The target was a FlgN family flagellar biosynthesis protein from Tatumella. Its binding site was a long, mostly helical surface that mixed hydrophobic and aromatic side chains with polar and charged ones, and extended into loops near the C-terminus.

Target sequence: MSKADLVRTLCTELLADRQHLHAINAILSAQRQAILTYAQSELDELNQQLMQHYRQLHQHARQRIAGLQLLGLPAAPQGMTQLLAELPEGARQPLQSAWQEMTERLQHCQQANSHNQQLIEMQYDILQNSLPATGEGLSWLYQPGPHA

Starting design, a 93-residue minibinder: PSLPRRRRILKYAMLQAKAYELYNQLIEAIANGASDEVIEKLEKRIIITKIKMAVVKAEEQGGEKQKSKVIIEALRKFGSLLDDEEVEEVVNA

Modelled complex:
Amino acid sequence: MSKADLVRTLCTELLADRQHLHAINAILSAQRQAILTYAQSELDELNQQLMQHYRQLHQHARQRIAGLQLLGLPAAPQGMTQLLAELPEGARQPLQSAWQEMTERLQHCQQANSHNQQLIEMQYDILQNSLPATGEGLSWLYQPGPHA
Amino acid sequence: PSLPRRRRILKYAMLQAKAYELYNQLIEAIANGASDEVIEKLEKRIIITKIKMAVVKAEEQGGEKQKSKVIIEALRKFGSLLDDEEVEEVVNA
Repeated sequence: MSKADLVRTLCTELLADRQHLHAINAILSAQRQAILTYAQSELDELNQQLMQHYRQLHQHARQRIAGLQLLGLPAAPQGMTQLLAELPEGARQPLQSAWQEMTERLQHCQQANSHNQQLIEMQYDILQNSLPATGEGLSWLYQPGPHA
Repeated sequence: PSLPRRRRILKYAMLQAKAYELYNQLIEAIANGASDEVIEKLEKRIIITKIKMAVVKAEEQGGEKQKSKVIIEALRKFGSLLDDEEVEEVVNA
């Protein structure tokens, strides 16, 4: 693979990762609603979709680290910043903007996931301290129907 | 509910909380450029945690027979990705 082909691949994956993060944010919002309404089947399905997107992000991050090393750049986020600064002017701004957006969306995904974790932990604490005969927050274990 | 059912309900909720903790660690690791080894370990922990959740759900729905079917299927799907210790963890889920 030529250096030009490697750079093109890293940039293509960067743009694809923006779309993965868009999907992840939508999934995390749907998970929040599923947690609040105790919709466990939906939550399980959303977790499967979430994992598919994380695998893509991870694969691209592996390729990014290896690619930066092959290009003689730091195998870290600052290596990507350096790479994009070396692009021709016509490509530089759109890809620098995409990289910044990706970084910001990752932080937003971390915050949204942490919020969902807190909601699940609160439901766990409620179940542990107030479980009467069966679990009220786990309808698939307790009663038929989504509102039981 | 019986003590075994109550314990399964609480185990499922605990595993769900653990899965979200691991997802948060995975997102942070990706954002910070962690090594492939760290990220792959987190992915494997997430897979195992999800398998454990499926096992708890299967046991509630169909007892030990359904639990065994879920473990066997999980090993068929993911066994080649897991090391020996991780496989043992799934078998004992």

All structures and binding effects described here were computed, not measured.

The starting binder laid two helices against the target. On its first helix, L10, A13 and M14 gathered around target Y124, while binder Y20 hydrogen-bonded to target Q31 and lay against target N116, Q117 and I120. Further along, binder Y23, L26 and I27 met target Y54. The second helix supplied salt bridges to target D44, R55 and R62. This design was the first lead, and each trial was built on, and compared with, the current lead.

Trial 1 made the mutation A13R, which in the model appeared to leave the binder worse at binding the target. The alanine had rested against target Y124, whereas the arginine variant could not be placed with confidence. A long, charged side chain may have been awkward beside that ring, but without a reliable structure this was only an inference. The mutation was dropped.

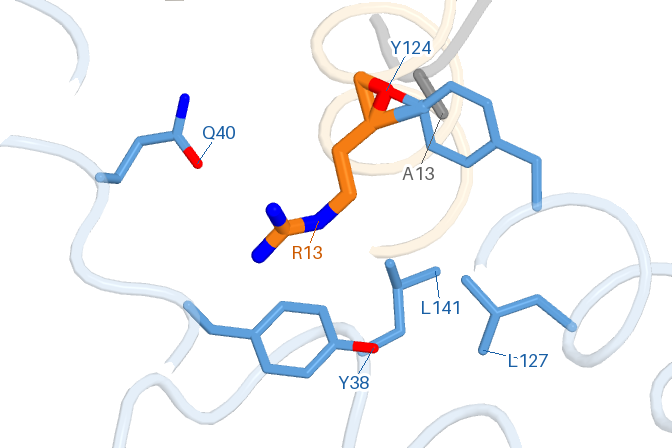
A13R near target Y38, Q40, Y124 and L127, with the old side chain in gray, the new one in orange and target residues in blue. Here and below, any dashes link polar atoms that lie close in one sampled model; the text follows the consensus of the predictions, so the two can differ.

Trial 2 combined A13R with K57E on the second helix, and the binder carrying both was predicted to attach about as firmly as the current lead. This time the arginine lay against target Y38, in place of the alanine's contact with target Y124. K57E turned a salt bridge with target D44 into a close approach of like charges, and binder Y20 lost its hydrogen bond to target Q31. These contacts did not explain why the pair fared better than A13R alone. Neither mutation was kept.

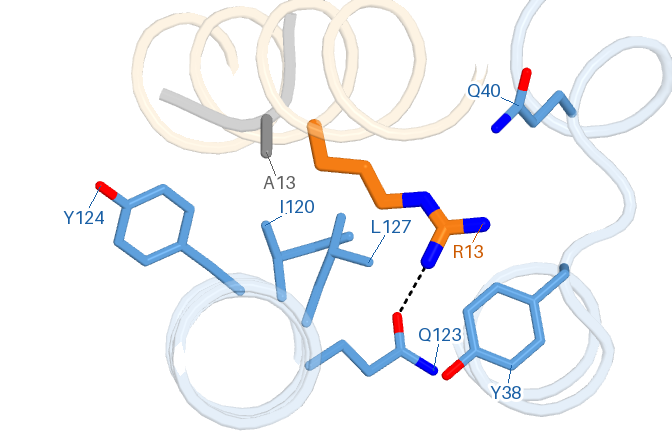
A13R with target Y38, Q40, I120, Q123, Y124 and L127.

Trial 3 introduced I9T, early in the first helix, which seemed in the calculation to disfavor complex formation relative to the current lead. The isoleucine had made hydrophobic contact with target L138 and L141, and the threonine variant had no dependable pose. Threonine is smaller, more polar and a weaker helix former, so poorer packing or a less stable helix could have been responsible. The binder kept I9.

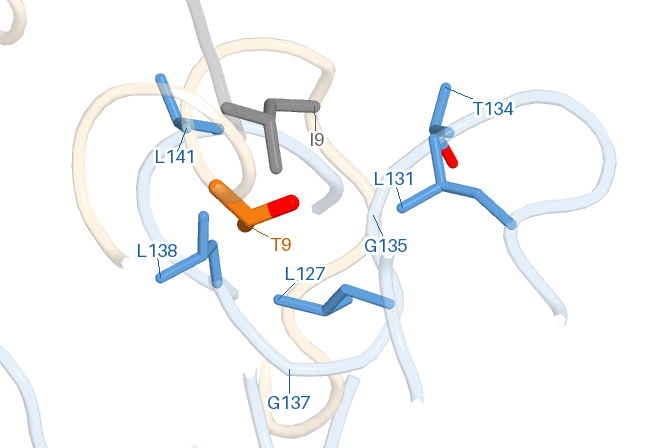
I9T, overlaid on the earlier design's pose, with target L127, L131, L138 and L141.

Trial 4 tested A17M, midway along the first helix, and in its presence predicted binding appeared essentially unaffected. The alanine had only grazed target Q117, I120 and E121. Methionine reached far enough to settle against target I120, E121 and Y124, and binder P1 picked up a contact with target P132. There was apparently room for a larger side chain here, but filling it brought no clear benefit, and the current lead stood.

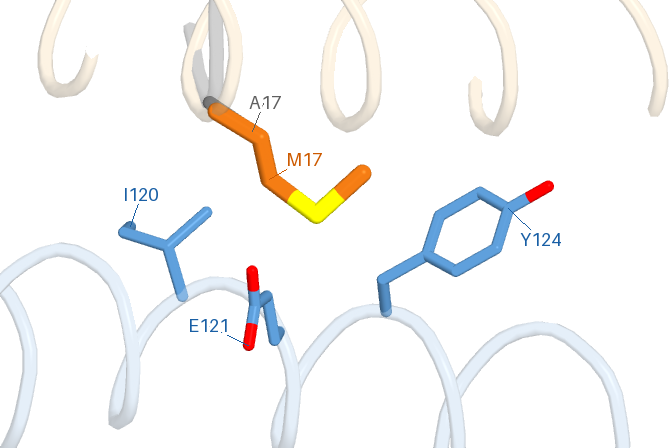
A17M beside target I120, E121 and Y124.

Trial 5 made I30L, near the end of the first helix, and the variant's computed binding was about unchanged. Isoleucine had skimmed target Y54, L57, H58 and A61, while leucine sat more closely against target L57 and H58. Elsewhere, binder N24 gained a hydrogen bond to target S114 and binder P1 met target Y142. The patch seemed to accept either of these similar hydrophobic shapes, and the mutation was not carried forward.

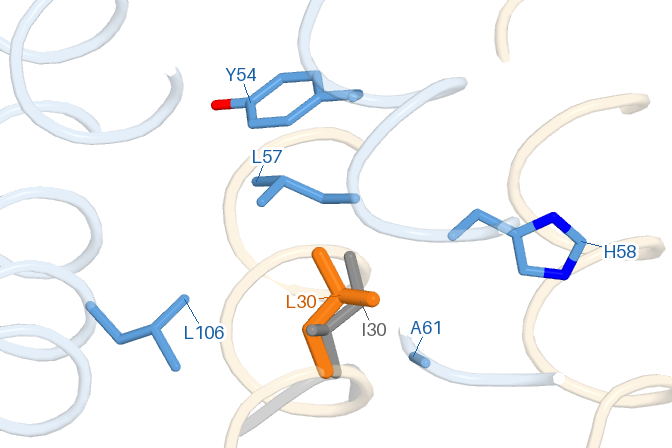
I30L among target Y54, L57, H58, A61 and L106.

Trial 6 paired E28S on the first helix with E60W on the second, and together they did not appreciably alter the modelled association. Binder position 28 only brushed target Q110 with either side chain. E60 had no persistent partner, but the tryptophan lay against target W140, P144, G145 and P146, with hydrogen bonds to the backbone of target W140, Q143 and P144. Binder R5 and R8 also engaged this tail, while binder L10 lost contact with target L127. If the tail was flexible, the cost of ordering it might have offset the new contacts. Both mutations were set aside.

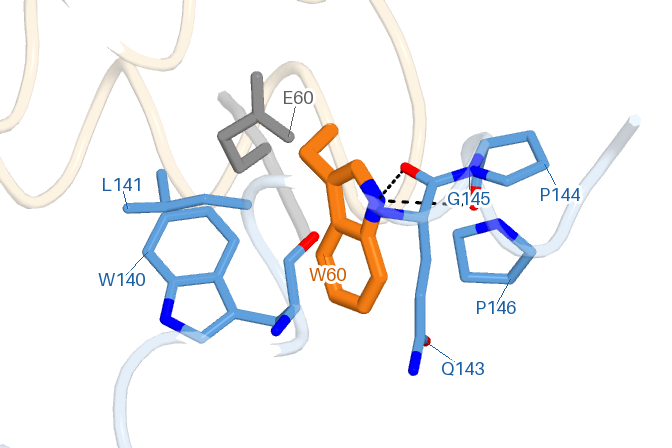
E60W with target W140, L141, Q143, P144, G145 and P146.

Trial 7 brought together Y23T on the first helix and D36E on the second, which in the model appeared to make a poorer binder. Y23 had lain against target L50 and Y54 and hydrogen-bonded to the backbone of target N47, and binder D36 had formed a salt bridge with target R62. The variant's placement was too uncertain to read new contacts from. Losing the aromatic ring was chemically more drastic than lengthening an acid by one methylene, but neither mutation was tested alone, so the blame could not be assigned. Both were discarded.

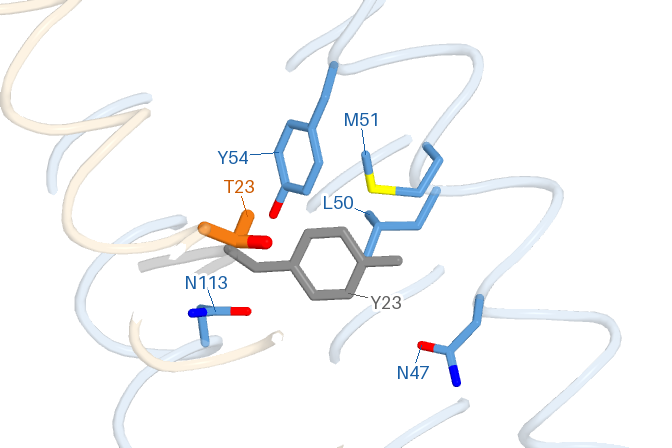
Y23T with target N47, L50, M51, Y54 and N113.

Trial 8 put K57M on the second helix, and the resulting binder was expected to hold the target with about equal firmness. The lysine's salt bridge to target D44 gave way to a nonpolar contact between methionine and target P144. Binder N24 also gained a hydrogen bond to target S114, and binder I30 closed on target H58. Together with trial 2, this suggested that the salt bridge was replaceable, as ion pairs near solvent often are. The current lead was retained.

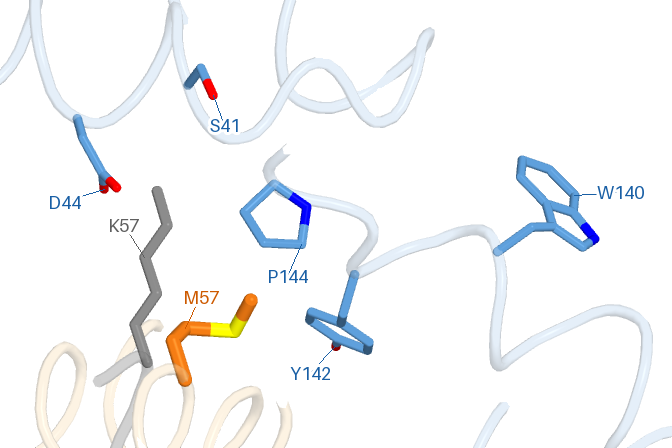
K57M near target S41, D44, W140, Y142 and P144.

Trial 9 tested E21S on the first helix, and with it present, computed binding appeared much the same. Glutamate and serine alike made only glancing contact with target Q117, so the charge probably mattered little there. Nearby, binder N24 gained hydrogen bonds to target N113 and S114 without any clear overall gain. The mutation was not adopted.

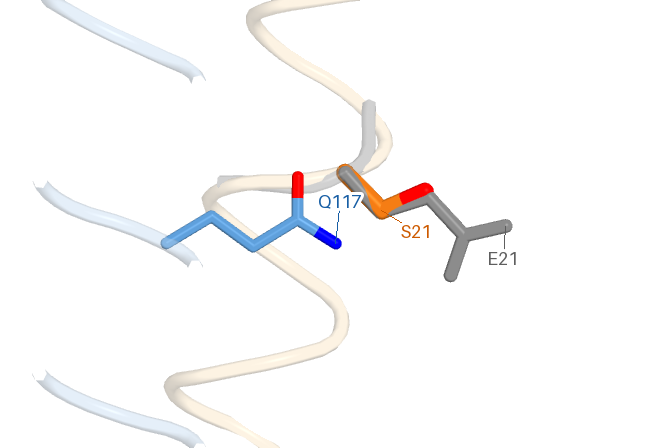
E21S beside target Q117.

Trial 10 made A13L on the first helix, and the variant's predicted binding was greatly improved. Where alanine had touched target Y124, leucine lay against both Y124 and its neighbor Q123. Binder R6 also exchanged its contact with target L131 for hydrogen bonds to the backbone of target L127 and S130. Leucine suits a helix and probably buried more nonpolar surface beside the tyrosine ring. Since arginine had not helped at this position, the gain seemed to come from hydrophobic bulk rather than size alone. The A13L design became the current lead.

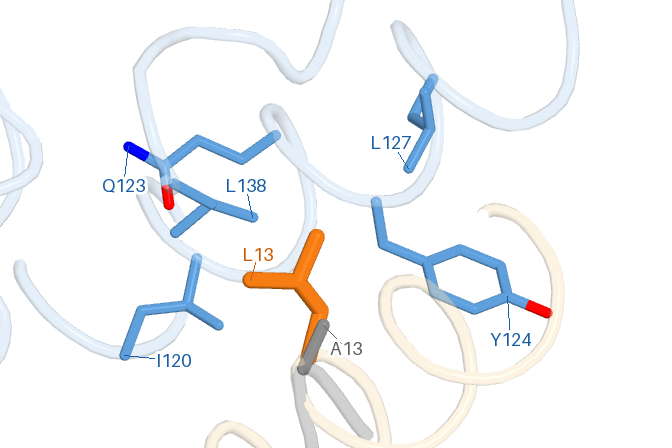
A13L with target I120, Q123, Y124, L127 and L138.

Trial 11 added P1L at the binder's N-terminus and E21K on the first helix, which left the predicted association about level with that of the current lead. Proline had flanked target P132 and A133, and leucine made similarly faint contact with target L127, P132 and Y142. Lysine at binder position 21 hardly reached target Q117, just like the glutamate, and binder Y23 lost its contact with target Y54. Both mutated positions seemed too peripheral to matter much, and neither change was kept.

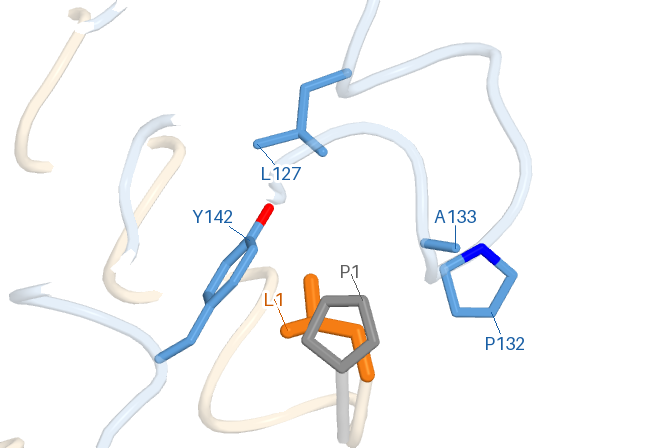
P1L near target L127, P132, A133 and Y142.

Trial 12 combined Y20K on the first helix with E43I on the second, and in the model the binder appeared far worse at binding the target. Y20 had been nested among target Q31, I35, N113, N116, Q117 and I120, with a side-chain hydrogen bond to Q31 and a backbone one to N113. Binder E43, by contrast, only brushed target H58 in the current lead. The variant yielded no trustworthy pose. Removal of the well-packed ring was the more plausible cause, although the pairing could not establish it, and both mutations were rejected.

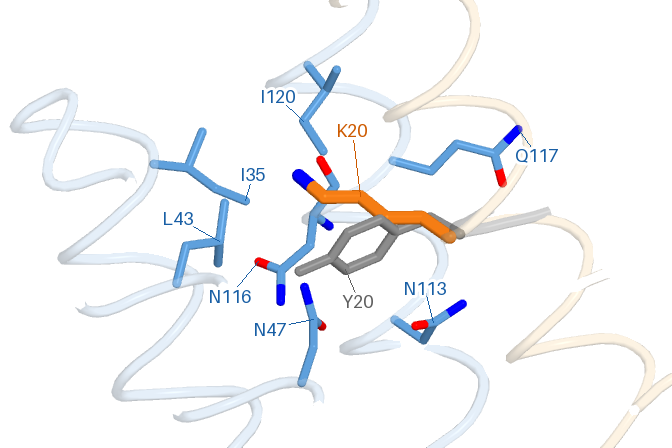
Y20K, overlaid on the earlier design's pose, with target I35, N47, N113, N116, Q117 and I120.

Trial 13 introduced P4E and A19L, both on the first helix, and the binder carrying them was predicted to attach much more firmly. Binder position 4 had no lasting target contact before or after. A19 had none either, but leucine reached target N47. In addition, binder Y12 settled against target L43 and D44, and binder L13 against target I120. The new leucine may have filled a gap, and replacing proline may have changed how the start of the helix behaved, but their contributions could not be separated. Both joined A13L in the current lead.

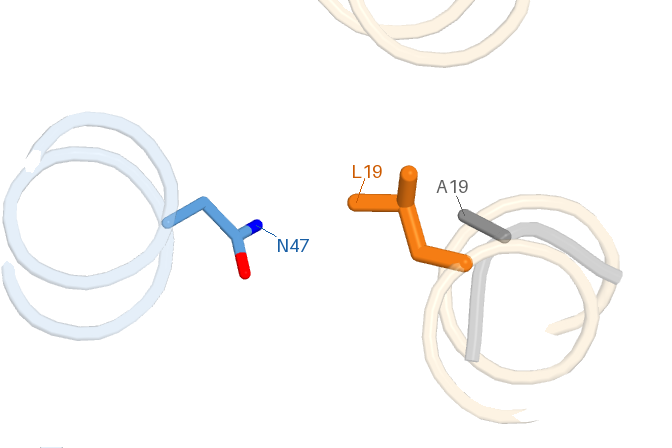
A19L beside target N47.

Trial 14 paired E21H with G33Y, in the loop between the two helices, and the pair seemed in the calculation to disfavor complex formation. Histidine, like glutamate, only grazed target Q117. The glycine had skirted target I65, A75 and P77, whereas tyrosine pressed against these and target A76 and hydrogen-bonded to target R64. Binder Y12 and Y20 gained hydrogen bonds to target Q40 and N47, respectively. However, Y12 lost its packing against target L43 and D44, and binder Q16 lost its contact with that same leucine. A bulky residue in place of a loop glycine might have strained the turn or shifted the helix, though G33Y was never tested alone. Neither mutation was retained.

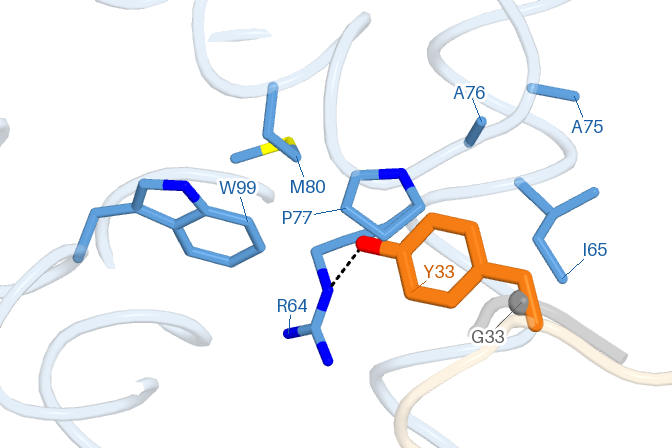
G33Y with target R64, I65, A75, A76 and P77.

Trial 15 made L10A and Y20K on the first helix, and in their presence predicted binding appeared sharply diminished. Alanine kept the leucine's contacts with target Y124 and L127 but no longer reached target Q128. The lysine hydrogen-bonded to target Q31, N47 and N113 and lay along target Q117 and I120, yet lacked the tyrosine's packing against target Q31, I35, N113 and N116. Binder R6 lost its hydrogen bonds to the backbone of target L127 and Q128, and binder Y12 left target L43. New contacts from binder Q16 to target D44 and binder Y23 to target N47 did not compensate. Extra polar bonds seemed a poor substitute for buried surface, although either mutation could have contributed. Both were dropped.

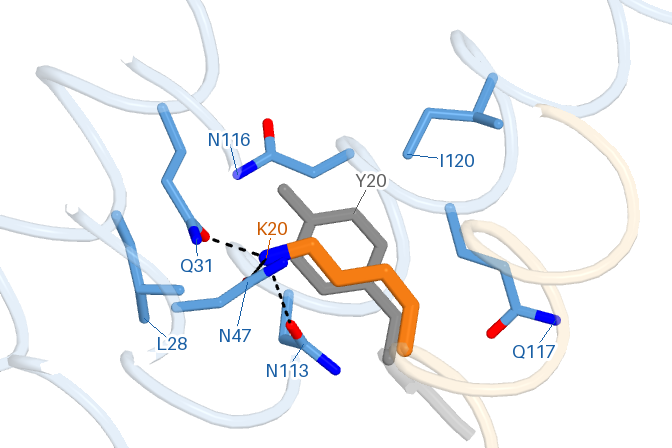
Y20K among target Q31, N47, N113, N116, Q117 and I120.

The best design overall was that of trial 13, carrying P4E, A13L and A19L. It was predicted to bind far better than the starting design, and its interface was modelled with confidence.

Final sequence: PSLERRRRILKYLMLQAKLYELYNQLIEAIANGASDEVIEKLEKRIIITKIKMAVVKAEEQGGEKQKSKVIIEALRKFGSLLDDEEVEEVVNA

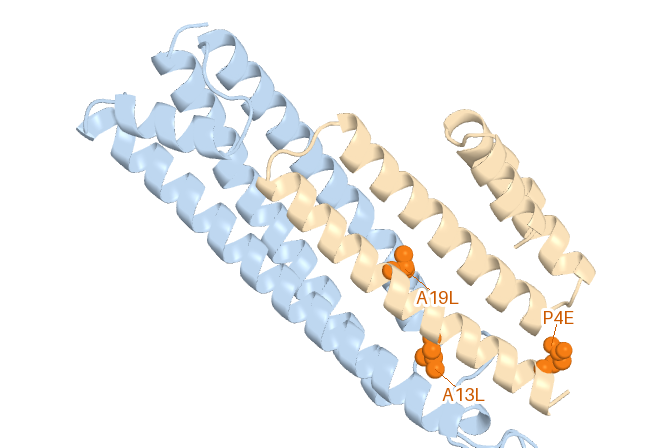
The whole final complex, with the target in pale blue, the binder in pale orange and the side chains changed by P4E, A13L and A19L as orange spheres.

Against this target, the predictions favored a binder whose first helix presented a continuous hydrophobic and aromatic face. Binder I9, L10, L13 and M14 covered the region around target Y124 and L127, and leucine at position 13 gave the only large gain traceable to one mutation. Binder L19, against target N47, was favored in combination with E4. Tyrosines at binder positions 20 and 23 appeared worth keeping, the first between target Q31 and I120 and the second against target L50, M51 and Y54. Every variant that replaced either fared worse, though each carried another mutation too. Around this core, binder R6, Y12, Q16 and N24 supplied hydrogen bonds, and the acidic binder D36 paired with target R62.

The predictions argued against threonine at binder position 9, arginine alone at 13, lysine at 20, and the pairs Y23T with D36E and E21H with G33Y. They showed little preference among the residues tried at binder positions 1, 17, 28, 30, 57 and 60, and no reward for extra contacts with the target's tail. What they favored was close nonpolar packing against the target's helices, with the binder's existing aromatic contacts left intact.